Side-chain substitutions in a minibinder against a sigma factor

The target, an RNA polymerase sigma factor from Planctomycetota: MTQRLNDAQFVEKLTAVQLRLRSYAISLVRSPSDADDILQNASLTLWNKRGDYDATREFFPWACGIVLIEVHRHRRKYATDKLMFSGPLIDTLAAEYVEQSDELENRVKTLQKCVAKLDEKDRVLLKERYASGFKPKEMSRRRGCPITTLYSALSRIRGLLQRCVESTLAQEAHR

The starting design, a 63-residue minibinder: MKQEIKEKLEDELLDLMIKMVEVAANEDVDEEEKEERYVQLFMVALRLNIIIKEYEEEIEEEQ

In silico complex, binder last:
């Protein structure tokens, strides 16, 4: 409760979590269009309540709390449709989402660091497979090498990445 | 059987995470398209991670 953000800093924080907030809202409602409506309303509330945000706390959980209030308001407004999740279920999903979302995001960031450690030929191969979307059969044709060579290389790279992520996360858990 | 399924799901989760890293780094696609693709992948990966955790709990309970 001792630190506050100016407007520019708040906008930066909110912008940084937009994708995660949308994913959070979608997980709590059945309709992406409803989730977008919820986020639109929640964004107004987040802005109006920006003075309540304590900068010593993590922004995403705080923002999720405000989105959750709007989810409940939306549910009550349309509660005659029995296809909506119950209030207690929404609360359970929301808590699990926040915990798992932070864990997954940290794992992805760790993976990014591990990818940066790959030698150049392995990074190029990974980019072709995952960023460019080439299937191994197409990669084999383009490179002029056997498909089994590509599967072996990809398997090795995936193993390296998995071990690197697990080791890195284990070291960070020392806190 | 549950252990085999969990291992397949973990393999799929690794694929999704690699795709997320590569989508975020892709300079050939505009930022709006990157954001949409990343959100799609994140949503699938998160649901998959939750399912994996449920399998882990069930395996441990089958003492």
């Amino acid at each position: 409760m001792t630190q506050r953000l100016n407007d520019a800093q708040f906008v930066e924080k909110l912008t940084a979590v937009q994708l995660r907030l949308r994913s959070y809202a979608i997980s709590l409602v059945r309709s992406p269009s409803d989730a977008d409506d919820i986020l639109q309303n929640a964004s107004l509330t987040l802005w109006n309540k920006r003075g309540d945000y304590d900068a010593t706390r993590e922004f995403f959980p705080w923002a999720c709390g405000i989105v959750l209030i709007e989810v409940h308001r939306h549910r009550r407004k349309y509660a005659t449709d029995k296809l909506m999740f119950s209030g207690p279920l929404i609360d359970t999903l929301a808590a699990e989402y926040v915990e798992q979302s932070d864990e997954l995001e940290n794992r992805v960031k760790t993976l990014q660091k591990c990818v940066a450690k790959l030698d150049e030929k392995d990074r190029v191969l990974l980019k072709e497979r995952y960023a460019s979307g080439f299937k191994p059969k197409e990669m084999s044709r383009r490179r002029g090498c056997p498909i089994t060579t590509l599967y072996s290389a990809l398997s090795r790279i995936r193993g390296l990445l998995q071990r690197c992520v697990e080791s890195t996360l284990a070291q960070e858990a020392h806190r | 059987m549950k252990q085999e399924i969990k291992e397949k799901l973990e393999d799929e989760l690794l694929d999704l995470m690699i795709k997320m890293v590569e989508v975020a780094a892709n300079e050939d696609v505009d930022e709006e398209e990157k954001e949409e693709r990343y959100v799609q992948l994140f949503m699938v990966a998160l649901r998959l991670n939750i399912i994996i955790k449920e399998y882990e709990e069930e395996i441990e309970e089958e003492q």

The site was largely helical. The binder's first helix lay against target Leu104, Val108, Leu111, Tyr130 and Arg158, among others, while its second ran from target Leu19 and Ile26 to Tyr97 and Gln100. The structures and outcomes here are all predictions, with no measured affinity behind them. Each mutant was compared with the parent, meaning the best design up to that point.

1. The first mutant combined E22M and M43G, and the pair was expected to help. Glu22 had packed against target Lys127, Tyr130 and Ala131; methionine exchanged Ala131 for Leu126, plausibly a good partner for an uncharged, greasy side chain. Gly43 gave up methionine's packing on target Ile26 and only grazed Ser23. Elsewhere, binder Asn26 reached target Ala131, and binder Asp28 formed a salt bridge with Lys127. The credit could not be divided, and both substitutions were carried forward.

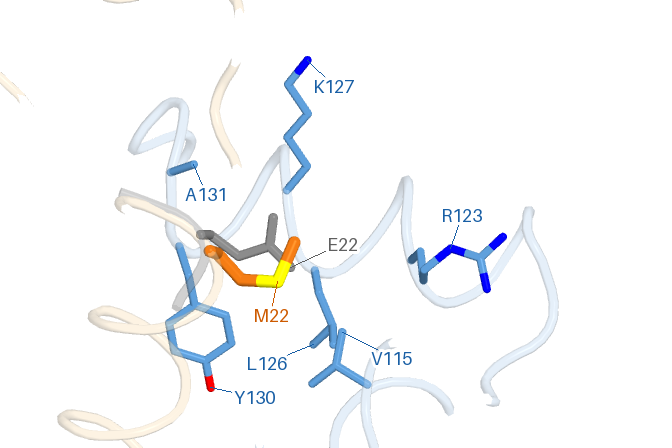
E22M near target Leu126, Lys127, Tyr130 and Ala131, with the old side chain gray, the new one orange and target residues blue. Only one of the repeated predictions is pictured each time, with dashes for its possible hydrogen bonds; the text goes by what most predictions agree on, which may be fewer bonds.

2. N26D with V39I was expected to make little difference. In the binder's loop, aspartate rested on target Ala131 as asparagine had. On the second helix, the larger isoleucine added target Leu19 to valine's contact with Ser23, but the parent stayed.

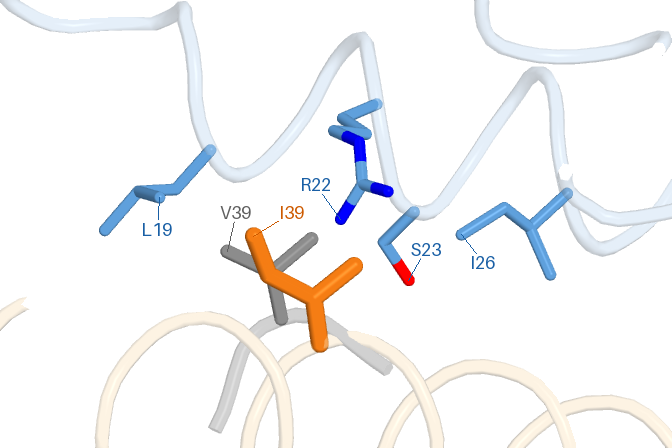
V39I with target Leu19, Arg22, Ser23 and Ile26.

3. For I18M with N26W, the prediction was again neutral. Flexible methionine retained isoleucine's packing on target Leu126, Tyr130 and Leu161 and extended to Leu111 and Val115. Tryptophan, for all its size, found only target Ala131, and binder Asp28 lost its salt bridge. Gains and losses may have cancelled.

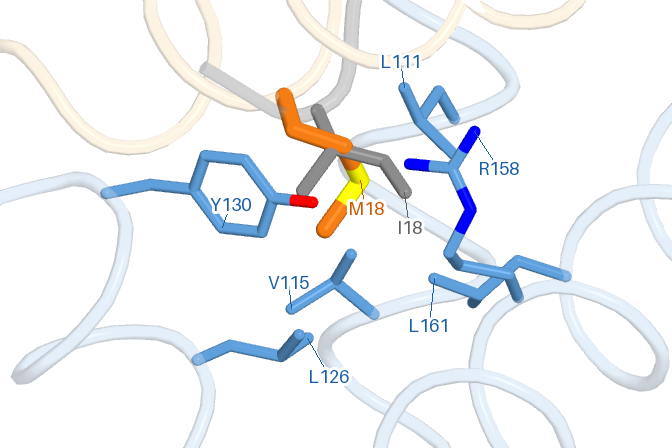
I18M among target Leu111, Val115, Leu126, Tyr130 and Leu161.

4. D15E and I18G together were expected to hurt badly. Glu15 still leaned on target Tyr130 but lost aspartate's hydrogen bond to it, and its salt bridge moved from Arg158 to Arg129. Gly18 had no side chain to fill the space among target Leu126, Tyr130 and Leu161. That lost hydrophobic packing seemed the likelier cause, perhaps along with glycine's tendency to loosen a helix, though neither substitution was tried alone.

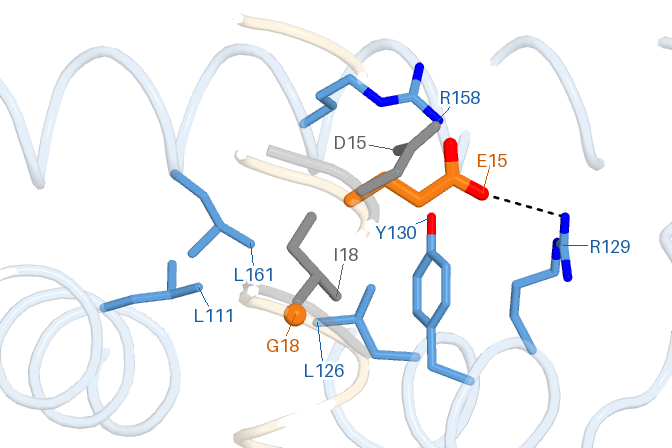
D15E and I18G with target Leu126, Arg129, Tyr130, Arg158 and Leu161.

5. The mutant carrying F42H and R47K was expected neither to help nor to hurt. Phe42 had packed on target Ser101, Leu104 and Glu105, whereas histidine hydrogen-bonded to Ser23 and Glu105, possibly a fair exchange. Arg47 had bonded to the target backbone at Ser27; lysine did so at Val29 and lay against Ser27 and Phe85.

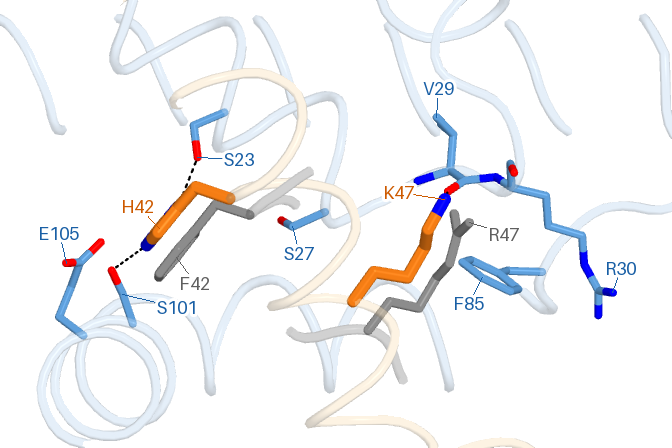
F42H and R47K with target Ser23, Ser27, Val29, Phe85, Ser101 and Glu105.

6. M20F plus V21G was expected to hurt a great deal. Phenylalanine kept methionine's contact with target Val108. Val21, however, had nestled among target Leu111, Gln112 and Val115, and glycine scarcely reached even Gln112. The contacts pointed to the missing valine, although the rigid ring at binder position 20 could also have contributed.

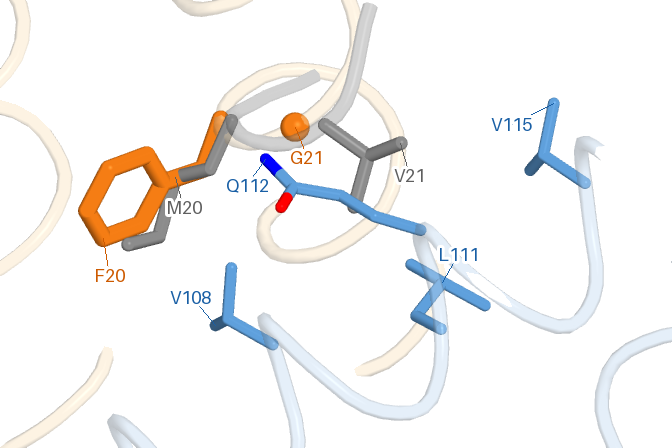
V21G and M20F facing target Val108, Leu111, Gln112 and Val115.

7. No real change was predicted for D15L with R47A. Leucine packed on target Tyr130 without aspartate's hydrogen bond or its salt bridge to Arg158, and binder Asp11 lost its bridge to that arginine too. Ala47 traded a hydrogen bond to the target backbone for packing on Ser27, Phe85 and Leu93. These polar links appeared replaceable, which strengthened the suspicion against Gly18 in mutant 4.

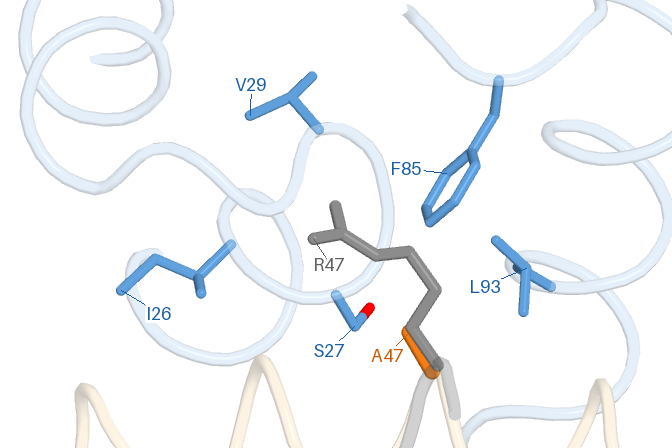
R47A with target Ser27, Phe85 and Leu93.

8. L14M and G43A left the predicted binding about where it was. Leu14 had packed on target Arg158, and the longer methionine also reached Leu161 and Gln162. Where Gly43 had only brushed target Ser23, alanine made a backbone hydrogen bond to it and packed on Ile26 and Ser27. The contacts did not explain the lack of benefit.

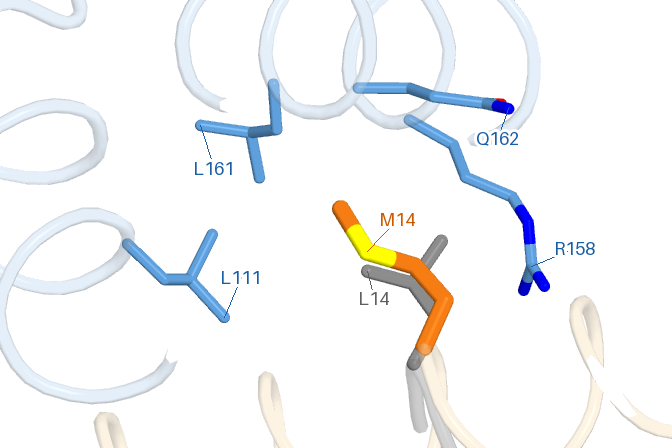
L14M beside target Arg158, Leu161 and Gln162.

9. L14M returned, now with E58L, and was again expected to have little effect. Met14 made the same extension from target Arg158 to Leu161 and Gln162. Binder position 58, on the second helix, had no lasting contact with the target as either glutamate or leucine, so the methionine's added reach seemed worth little.

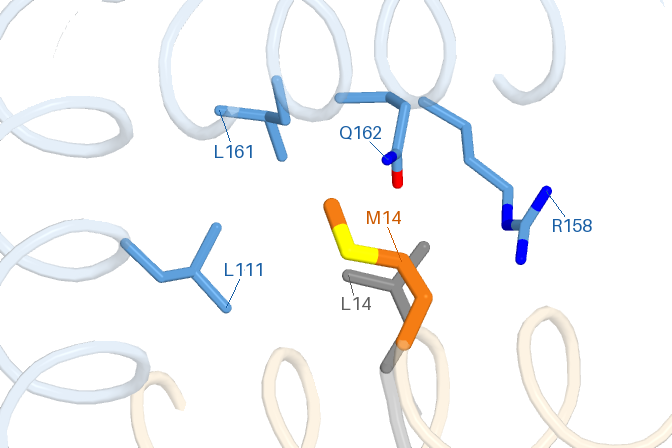
L14M with target Leu111, Arg158, Leu161 and Gln162.

10. Pairing E35L with G43A gave no expected advantage or penalty. Leucine settled against target Leu19, which glutamate had hardly touched, and Ala43 again engaged target Ser23, Ile26 and Ser27. A leucine pair is chemically reasonable, but this one may have been too peripheral to matter.

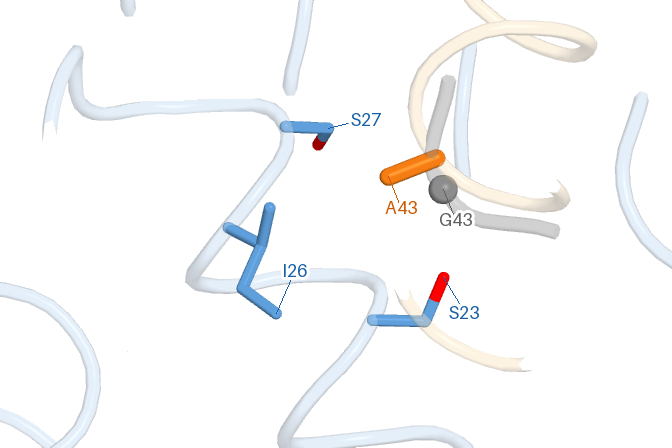
G43A against target Ser23, Ile26 and Ser27.

11. With L14M and L46V, the mutant was expected to bind much like the parent. Met14 repeated its wider packing. The shorter Val46 kept leucine's contacts with target Tyr97 and Leu104 and exchanged Gln100 for Ser101, so hydrophobic cover there survived. Binder Glu54 came near the like charge of target Glu96, with no evident net cost.

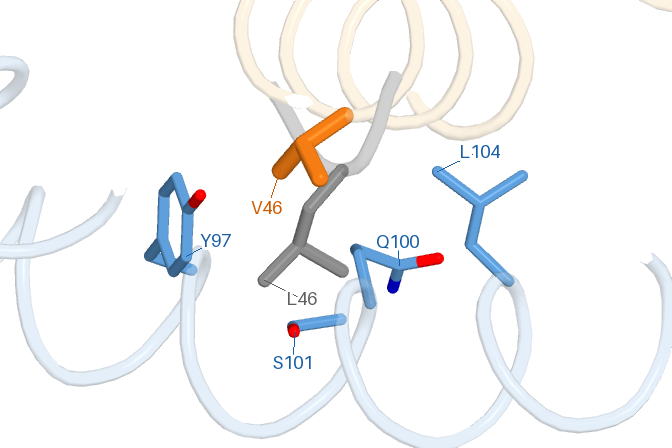
L46V with target Tyr97, Gln100, Ser101 and Leu104.

12. K19V with V21H was expected to hurt. Val19 lay on target Tyr130 as lysine had. His21 kept target Gln112 and Val115 but lost Leu111, and the binder's loop let go of Ala131 and Lys127. A polar ring probably suited this hydrophobic patch poorly. As in mutant 6, replacing Val21 came with a setback, though again alongside another substitution.

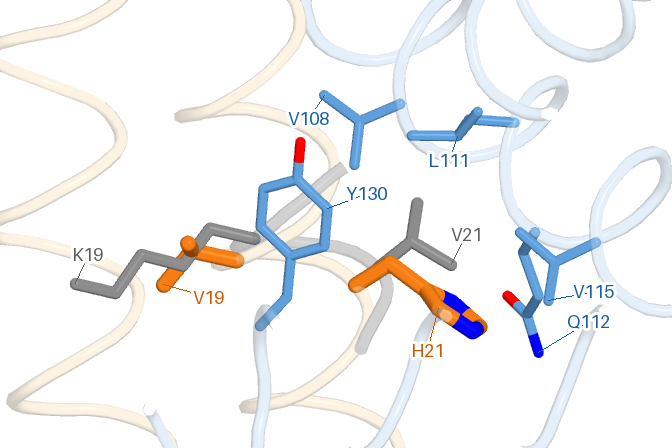
V21H and K19V with target Leu111, Gln112, Val115 and Tyr130.

13. The aromatic substitutions K19W and N26F were predicted to be neutral. Tryptophan took over lysine's contact with target Tyr130 and phenylalanine took over asparagine's with Ala131, neither finding a new partner. Binder Asp28 lost its salt bridge to target Lys127, a link that looked dispensable here.

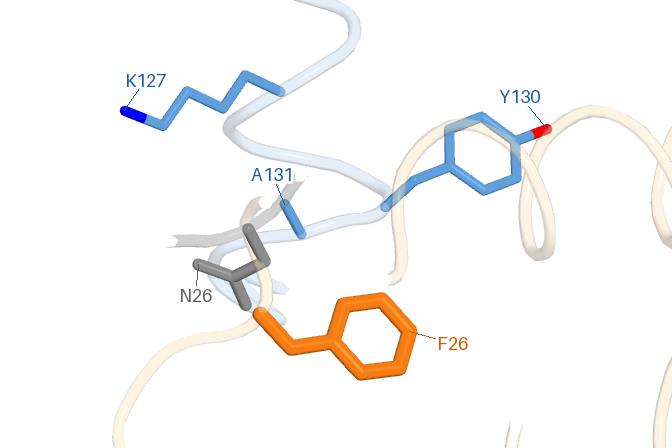
N26F near target Lys127, Tyr130 and Ala131.

14. E35Q and E36D were expected to change little. Gln35 packed on target Leu19, which glutamate had just skimmed. Asp36, though shorter than glutamate, kept the negative charge and the salt bridge to target Arg22, so the chemistry at the start of the second helix was largely conserved.

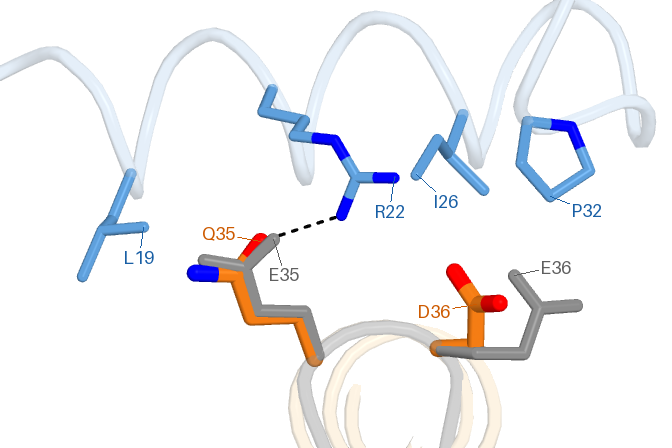
E36D and E35Q with target Leu19 and Arg22, the old binder laid onto the new pose.

15. N49K with I50V came out roughly level with the parent in predicted binding. Asn49 had hydrogen-bonded to target Gln100 and Arg107. Lysine kept the Gln100 bond, packed on Leu104 and bridged to Glu103, but it sat near the positive Arg107, and binder Lys53 lost its own bridge to Glu103. Val50 preserved isoleucine's contacts with target Glu96 and Gln100 and added Leu93. The charge effects may have balanced out.

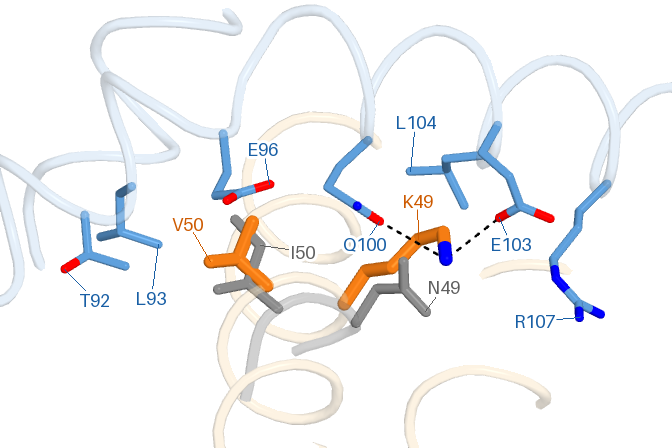
N49K and I50V with target Leu93, Glu96, Gln100, Glu103 and Arg107.

16. Neither help nor harm was expected from E36M with F42W. Methionine gave up the salt bridge to target Arg22 and found no stable contact in its place. Tryptophan retained phenylalanine's packing on target Ser101, Leu104 and Glu105 and added a hydrogen bond to Tyr97. With mutant 5, this suggested room for quite different rings at binder position 42.

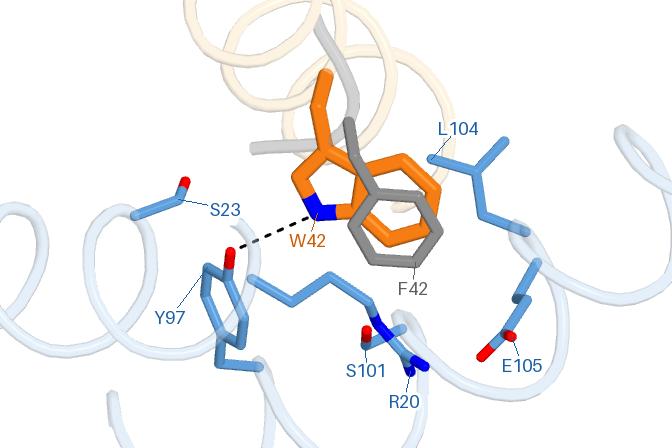
F42W with target Tyr97, Ser101, Leu104 and Glu105.

17. K19Y and E36H also left the prediction essentially unchanged. Tyr19 rested on target Tyr130, like every residue tried at that binder position. His36 only glanced off target Arg22, where glutamate had formed a salt bridge, and the binder's loop lost its contacts with Ala131 and Lys127. None of those links seemed essential.

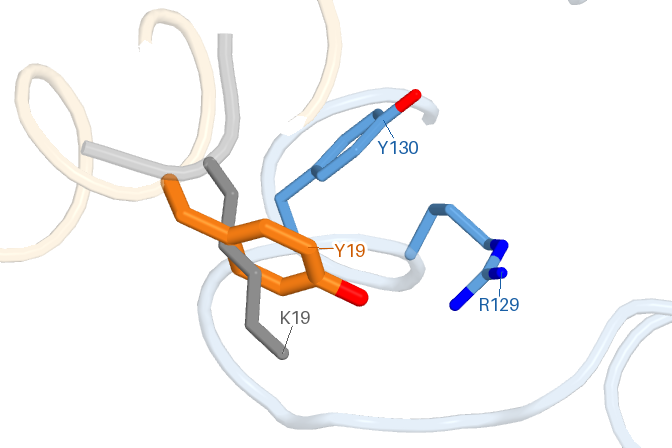
K19Y beside target Arg129 and Tyr130.

18. R37Q with Q40E was expected to help. Neither Arg37 nor Gln40, both on the second helix, had held a lasting contact with the target, and Gln37 made none either. Glu40, however, formed a salt bridge with target Arg22 and packed on Ile26 and Pro32, while binder Arg47 gained contacts with target Ile26 and Ser27. The new charge pair was the most visible explanation, but removing a positive charge nearby may have contributed. This mutant became the parent.

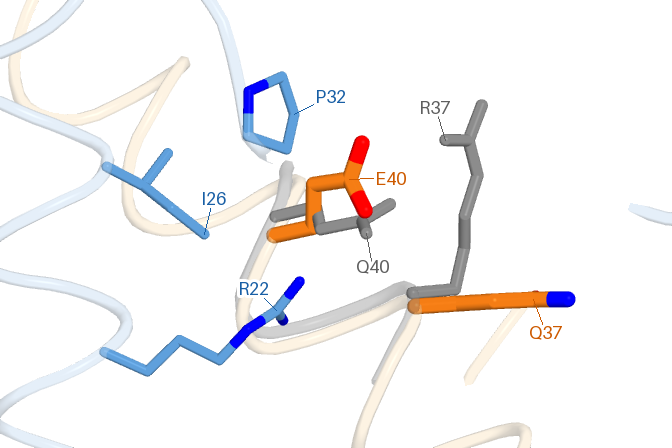
Q40E and R37Q with target Arg22, Ile26 and Pro32.

19. M20K and N49A, made on that new parent, were expected to hurt severely. Lys20 still packed on target Val108, but put a charge against a hydrophobic side chain. Ala49 lost asparagine's hydrogen bonds to target Gln100 and Arg107, and the salt bridges of binder Asp28 and Glu40 disappeared too. Either substitution could have been responsible, and both were discarded.

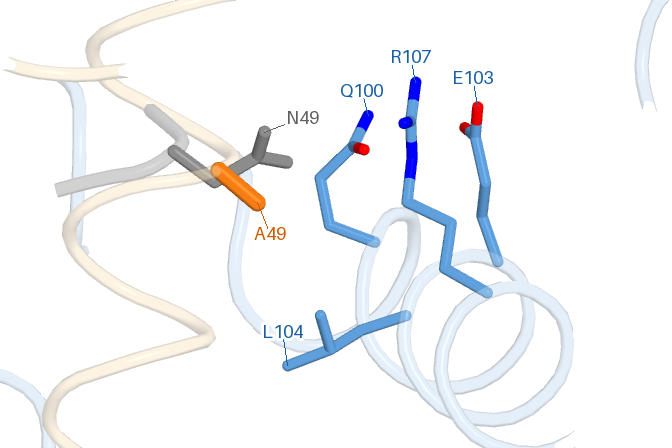
N49A with target Gln100, Glu103, Leu104 and Arg107.

The best design overall was mutant 18, which carried E22M, M43G, R37Q and Q40E. Its interface was predicted with confidence, and it was expected to bind better than the starting design.

Its sequence: MKQEIKEKLEDELLDLMIKMVMVAANEDVDEEEKEEQYVELFGVALRLNIIIKEYEEEIEEEQ

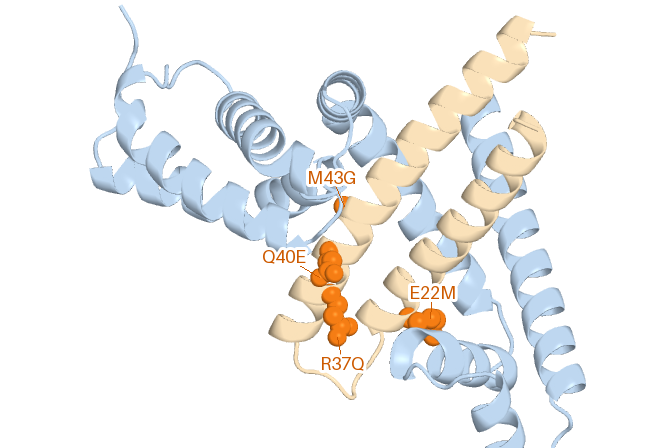
The final complex, with the target pale blue, the binder pale orange and the side chains that differ from the start as orange spheres.

What the predictions favored was, first, a hydrophobic face on the binder's first helix: isoleucine or methionine at position 18 against target Tyr130 and Leu161, valine at 21 against Leu111 and Val115, and methionines at 17 and 20 over Val108. Methionine at 22, beside target Leu126, came with one of the gains.

On the second helix they favored a ring at binder position 42, an aliphatic residue at 46 against target Tyr97 and Leu104, and a side chain at 49 able to hydrogen-bond to target Gln100. The gains there came with glycine at 43, where alanine also served, and with glutamate at 40, facing target Arg22, alongside glutamine at 37. Binder positions 14, 26, 35, 36 and 47 accepted other residues without any predicted benefit.

Since substitutions always came in pairs, the cautions remained inferences. The predictions argued against glycine at binder position 18 or 21, histidine at 21, and lysine at 20 combined with alanine at 49, and they gave reason to be wary of replacing Met20 at all.